A tryptophan on a beta strand sits in the middle of this site on a bacterial sugar O-acetyltransferase, with a second tryptophan to one side and a phenylalanine to the other. The design set against it was a helical minibinder of 63 residues. Every structure and every effect on binding described here was computed, not measured.

The target: MEINTKYHTQEELQVLFQRLTGRQAGEGFRLFPPFYTDFGKNITIGDHVFINSGCHFQDQGGIRIGDGALIGHNVVIATVNHDLDPANGRKNSYLPVKLGNHVWVGSNAVILPGVTVGEWAVIAAGAVVTRDVPPYTVVGGVPAKVIKTVEPERQ

The starting binder: SDELEKEVLKLINSIKNKRARKNALIMYRLFASYVGEEDDEDTDADMKDFIEYIRFKKEDYDR

A model of the two together, with the target as the first chain:
Amino acid sequence: MEINTKYHTQEELQVLFQRLTGRQAGEGFRLFPPFYTDFGKNITIGDHVFINSGCHFQDQGGIRIGDGALIGHNVVIATVNHDLDPANGRKNSYLPVKLGNHVWVGSNAVILPGVTVGEWAVIAAGAVVTRDVPPYTVVGGVPAKVIKTVEPERQ
Amino acid sequence: SDELEKEVLKLINSIKNKRARKNALIMYRLFASYVGEEDDEDTDADMKDFIEYIRFKKEDYDR
Repeated sequence: MEINTKYHTQEELQVLFQRLTGRQAGEGFRLFPPFYTDFGKNITIGDHVFINSGCHFQDQGGIRIGDGALIGHNVVIATVNHDLDPANGRKNSYLPVKLGNHVWVGSNAVILPGVTVGEWAVIAAGAVVTRDVPPYTVVGGVPAKVIKTVEPERQ
Repeated sequence: SDELEKEVLKLINSIKNKRARKNALIMYRLFASYVGEEDDEDTDADMKDFIEYIRFKKEDYDR
């Protein structure tokens, strides 16, 4: 992938990412190589998305990232589930991952197939997210559990 | 750390666009509410990532 071959300006990275995904990268897109994906064409992002270095998006099942999301270093998003236990219906499942607006994914986190992360959620560094995360919720650990829920500020 | 927290808050408060400033503050509150007072290299790294993110947000929205 040319994204990873040499230094690029953020403007060049936006063009390269648009070619990779076949879509507009959104306004204010920031990407820090290296970036890895299995296909690229199943990734959709909103505006003002920030993706730090070393991320790997396994996008066969589809990946949607909302506006203003912050994706930390070395984040893995998986959308293919290879269930090895015959009792659990052994077959590949292609399940989308959806990140809401203004989600913050901490460095080294892993998000498993079919997870929806609500807007304003925080995924702590190193978490393995196995289930949906409600909006305004901090999760952490392996498997990730709710650490805190914060009510939206009232006006 | 205290230095990074001061830098983050100063940067957030410098954003002219009201909606962008409010959104940045909400993201920071959620992060800070769980980090606690631990002296932790991973916490400082996450804070530095957030500072860079906010600098780009300010550039994007205040332009």

In the starting model, binder F31 and F50 met that central tryptophan, target W104. The binder's second helix covered target W120, while its third ran past target F50, H48 and R30. Each candidate was built from the best design so far, called the reference, and compared with it.

Following S33→I/Y34→F/Y53→F, the first candidate was predicted to bind far more weakly and was dropped. Binder S33 had rested against target K148, binder Y34 against target A124, V138 and I147, and binder Y53 had hydrogen-bonded to the backbone of target G68. With all three hydroxyls gone, the binder could not be placed reliably, leaving the cause open.

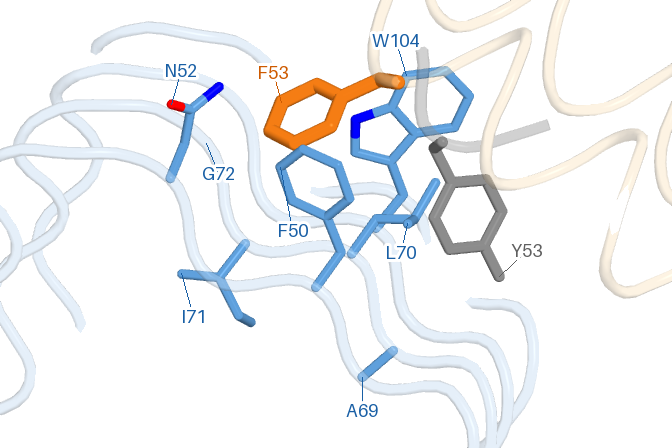
Binder Y53→F near target F50, L70 and W104, with the old side chain gray, the new one orange and target residues blue. In every panel, a dashed line is a polar contact in that particular model; the text follows the consensus of the predictions, so the two can differ.

After F31→G in the second helix, the modelled binder held on about as tightly as the reference, which stayed. Glycine only grazed target W104 and V122, but binder M27 now reached W104 and may have made up for the missing ring.

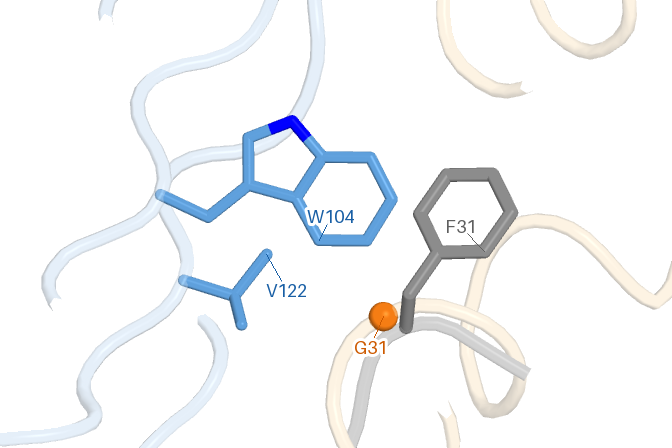
Binder F31→G beside target W104 and V122.

Predicted binding after M27→I/F50→M/E52→M deteriorated sharply, and the starting design stood. Binder M27 had lain against target H102 and W120, binder F50 against target W104, and binder E52 against target F50. No trustworthy arrangement of the complex emerged, so no single mutation could be blamed.

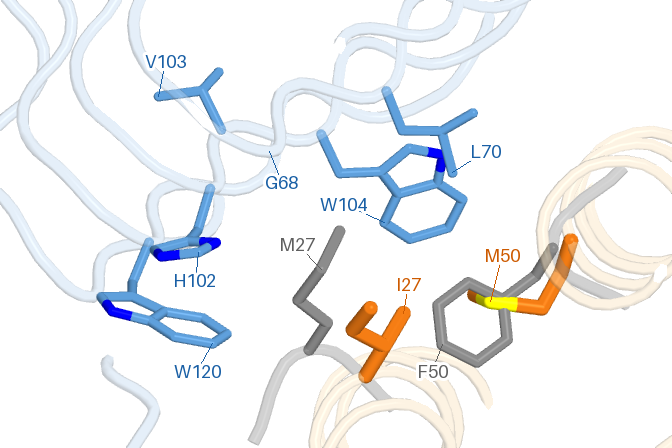
Binder M27→I/F50→M near target L70, H102, W104 and W120.

Following N23→D in the second helix, the binder was predicted to bind far more strongly, and it became the reference. The aspartate lay against target H102 and W120 just as the asparagine had, so the contacts did not explain the gain. One possibility is that a negative charge suits the neighboring histidine.

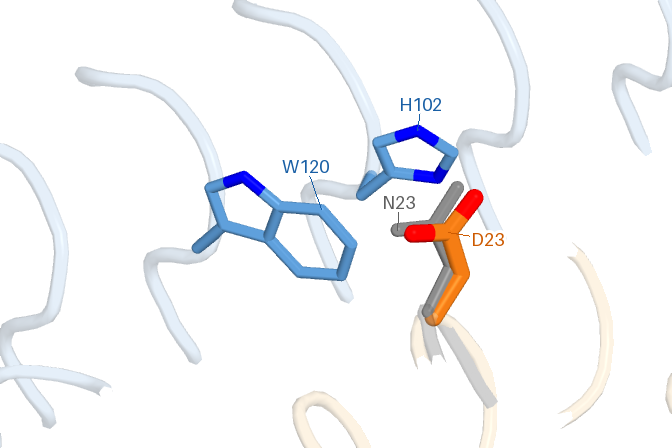
Binder N23→D beside target H102 and W120.

After L30→F/E52→F/K57→R, the computed hold was much looser than that of the reference, and the candidate was set aside. Binder F30 met the same target residues as the leucine, W120, Y136 and V150. In the third helix, F52 stayed on target F50, and R57 reached target H48 where the lysine had only brushed H102. One of the new rings may have been too bulky, though the contacts did not show it.

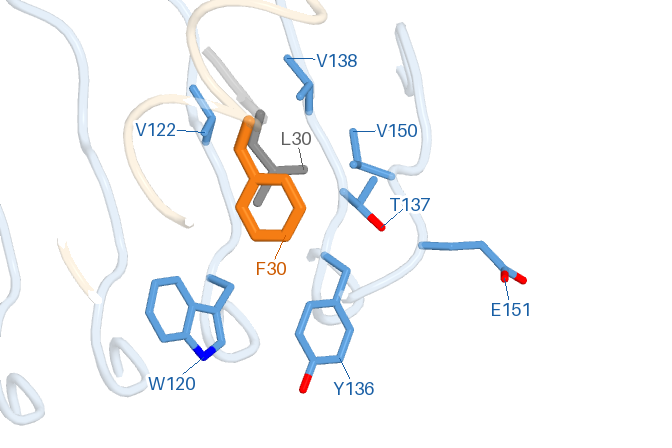
Binder L30→F among target W120, V122, Y136 and V150.

Predicted binding after L30→I/A45→R/K57→Q improved, and all three mutations joined D23 in the reference. Binder I30 kept the leucine's partners and added target V122. In the third helix, R45 skimmed target S107 where alanine had made no lasting contact, and Q57 traded a faint touch on target H102 for a hydrogen bond to the backbone of H48. Either the branched side chain's fit or the new bond could have helped.

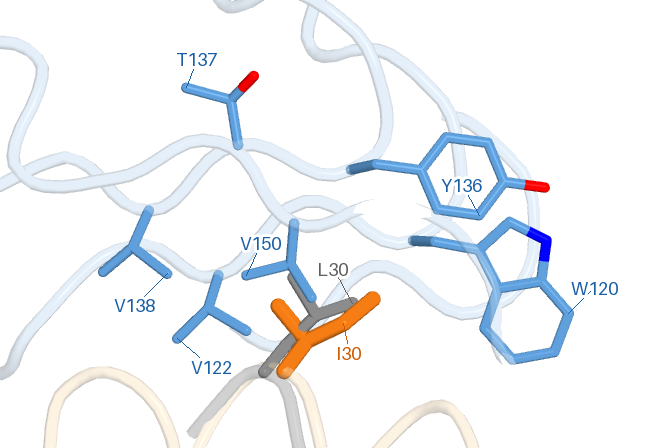
Binder L30→I among target W120, V122, Y136 and V150.

Following Y34→E, the binder was expected to bind about as strongly as before, and the tyrosine was retained. Glutamate kept target I147 but lost A124 and V138, while binder F31 picked up target V122. A ring did not seem essential at this end of the second helix.

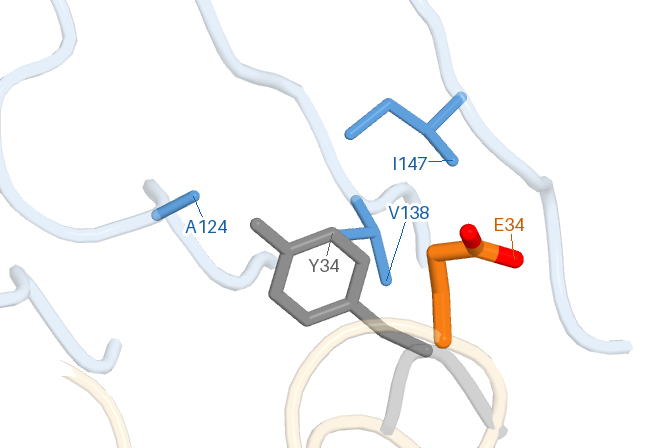
Binder Y34→E beside target A124, V138 and I147.

After R29→H/Y53→W, the modelled binder held on far more loosely than the reference and was discarded. Binder R29, in the second helix, had formed a salt bridge with target E153, whereas histidine merely grazed V150. Binder W53 still lay on target F50 and L70 but lost the hydrogen bond to G68, and the bond from binder Q57 to target H48 went too. The lost charge pair, the larger ring or both may have been responsible.

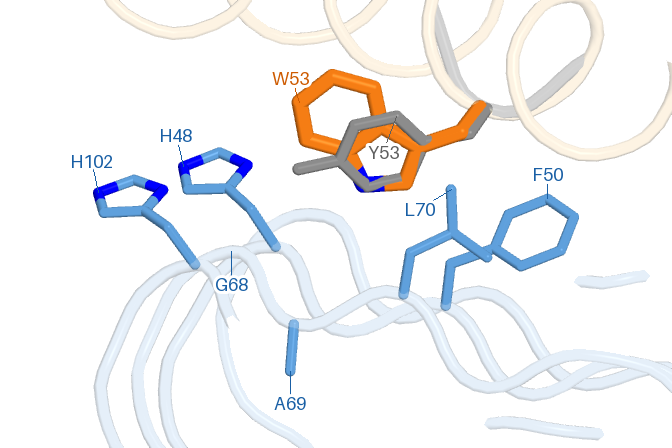
Binder Y53→W near target H48, F50, G68 and L70.

Computed binding after Y53→F alone remained comparable, leaving the reference unchanged. Phenylalanine kept the contacts with target F50, G68 and L70 without the hydrogen bond. This suggested that the ring's fit mattered more than the hydroxyl, and that this mutation alone was unlikely to explain the first candidate's result.

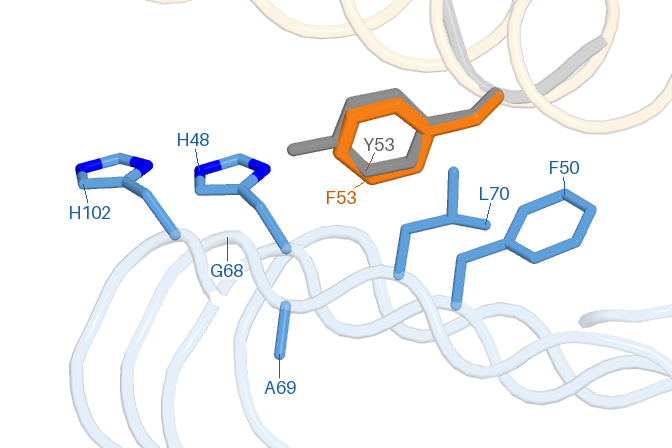
Binder Y53→F near target F50, G68 and L70.

Following R29→E/I30→F, the binder was predicted to bind much more weakly, and neither mutation was kept. Reversing the charge at binder position 29 removed the salt bridge to target E153, leaving a faint contact with Q155. Binder F30 retained target W120, Y136 and V150 but lost V122. Losing R29 and placing phenylalanine at 30 had each now featured in two large setbacks, though neither was tested alone.

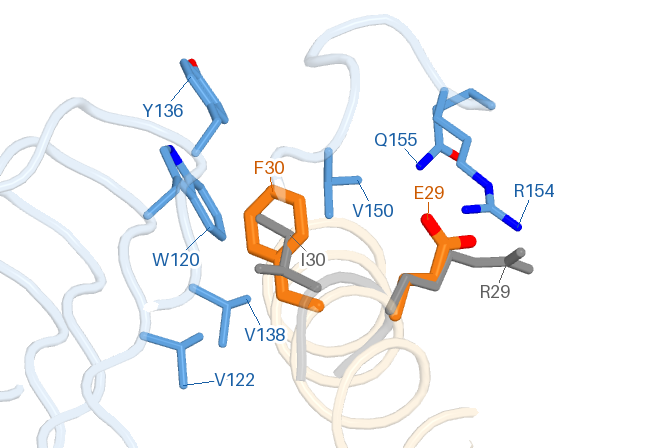
Binder R29→E/I30→F near target W120, V122, Y136, V150 and Q155.

After E52→R/F56→Y in the third helix, the predicted hold was about as tight as that of the reference, which stayed. Binder R52 kept target F50 and added F32, while Y56 covered target R30, F32 and F50 as the phenylalanine had. This patch appeared to tolerate both a reversed charge and an extra hydroxyl.

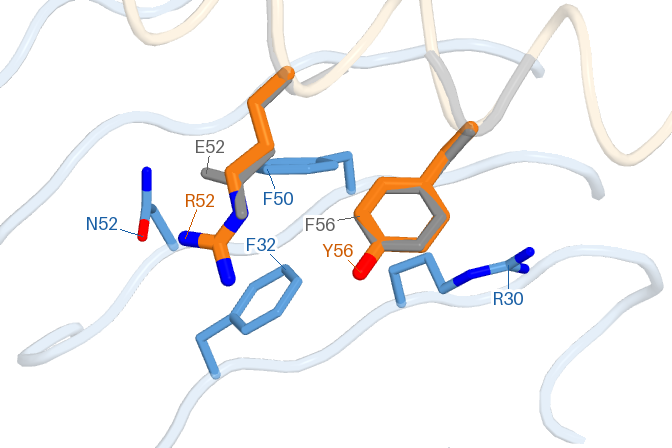
Binder E52→R/F56→Y beside target R30, F32 and F50.

Modelled binding after F31→V/F50→L/E59→I deteriorated greatly, and the candidate was dropped. Binder V31 and L50 still touched target W104, but both aromatic partners of that tryptophan were gone. Binder I59 could not replace the glutamate's salt bridge to target R30, and binder M27 came away from target H102 and W120. Any of these losses might have contributed.

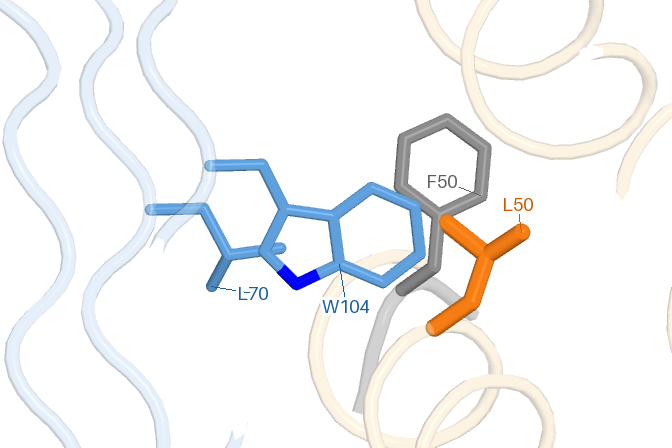
Binder F50→L beside target L70 and W104.

Following R45→M/E59→L, the binder was computed to bind about as strongly as before, so the reference stood. Methionine brushed target S107 as the arginine had, and leucine gave up the salt bridge to target R30. That bridge therefore looked dispensable, pointing suspicion in the previous candidate toward the two lost rings.

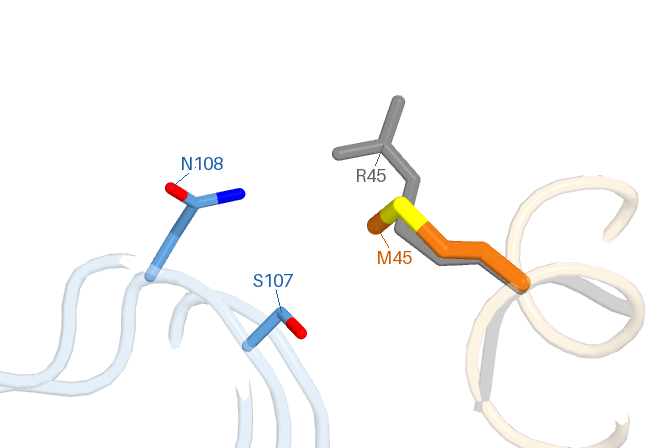
Binder R45→M near target S107 and N108.

After S33→M/F50→G/Q57→H, the binder was expected to hold on far more loosely than the reference and was not carried forward. Binder M33 lay against target K148 and V150 in place of a backbone hydrogen bond to K148, and binder H57 touched target H48 without the glutamine's bond. Binder G50 hardly reached target L70 and W104, which the phenylalanine had covered. A gap at the center was a plausible cause, alongside the missing hydrogen bonds.

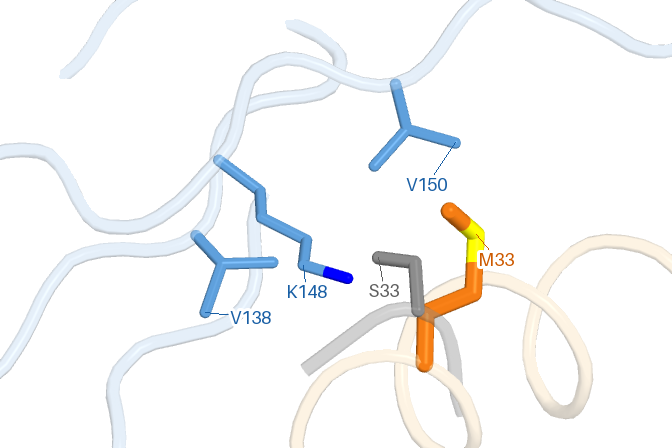
Binder S33→M beside target V138, K148 and V150.

Predicted binding after R45→H/D46→I in the third helix deteriorated, and the reference was kept. Histidine lost the arginine's light touch on target S107. Binder D46 had hovered near target W104, G106, S107 and A125, and isoleucine settled onto W104 and A125. Despite that added nonpolar contact, a polar side chain may be a better match for the adjacent target loop.

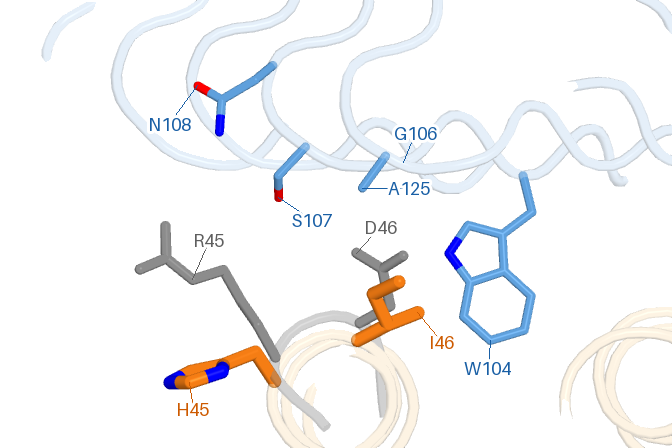
Binder R45→H/D46→I near target W104, G106, S107 and A125.

Following D49→S/I54→L, also in the third helix, the binder was predicted to bind more strongly and became the reference. Binder D49 had hydrogen-bonded to target N52, H73 and S107, and serine kept only N52. However, binder D46 now bonded to target S107 and lay on G106, while binder R45 reached target H73. The smaller residue may have let its neighbors settle in. Position 54 made no lasting target contact before or after, though an indirect effect could not be excluded.

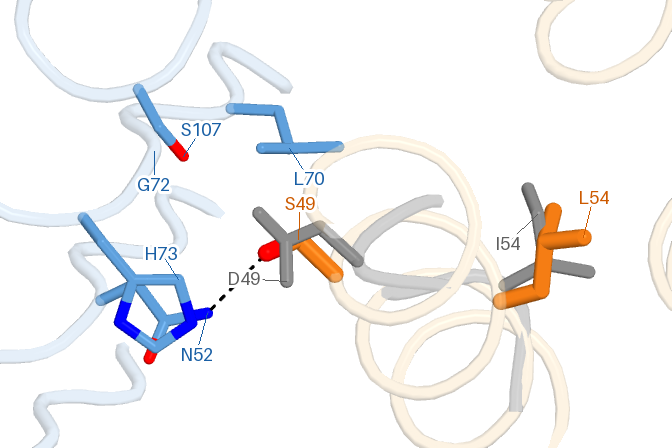
Binder D49→S/I54→L near target N52, H73 and S107.

That candidate was the best overall. It carried N23→D/L30→I/A45→R/D49→S/I54→L/K57→Q, had a confidently modelled interface, and was predicted to bind far more strongly than the starting design.

The final binder: SDELEKEVLKLINSIKNKRARKDALIMYRIFASYVGEEDDEDTDRDMKSFIEYLRFQKEDYDR

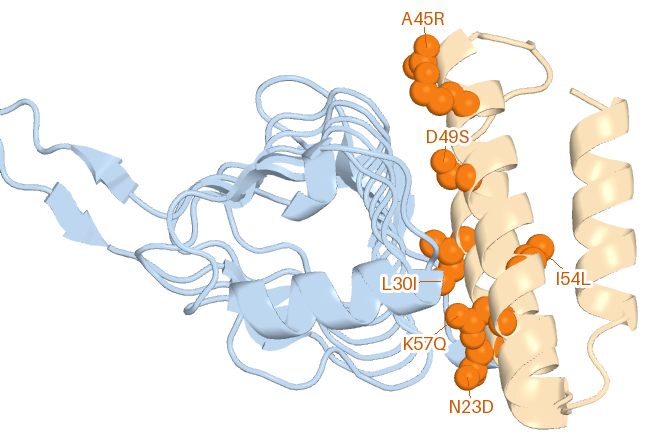
The final complex, with the target pale blue, the binder pale orange and side chains that differ from the start as orange spheres.

Taken together, the predictions favored two helices laying nonpolar side chains across the target's strands, with polar residues around them. On the second helix, that meant aspartate at 23 beside target H102 and W120, the only gain traced to a single mutation. Binder I26, M27 and a branched aliphatic residue at 30 completed the cover of target W120. On the third helix, they favored phenylalanine at 50 over target L70 and W104, and tyrosine or phenylalanine at 53 and 56 around target F50. Binder D46, S49 and Q57 supplied hydrogen bonds to the target's loops, and binder D60 paired with target R30.

Binder positions 31, 34, 45, 52 and 59 each accepted a very different side chain with little predicted change. The mutations to avoid, all inferred from candidates carrying several at once, were phenylalanine at 30, tryptophan at 53, isoleucine at 46, loss of the arginine at 29, and removal of the ring at 50.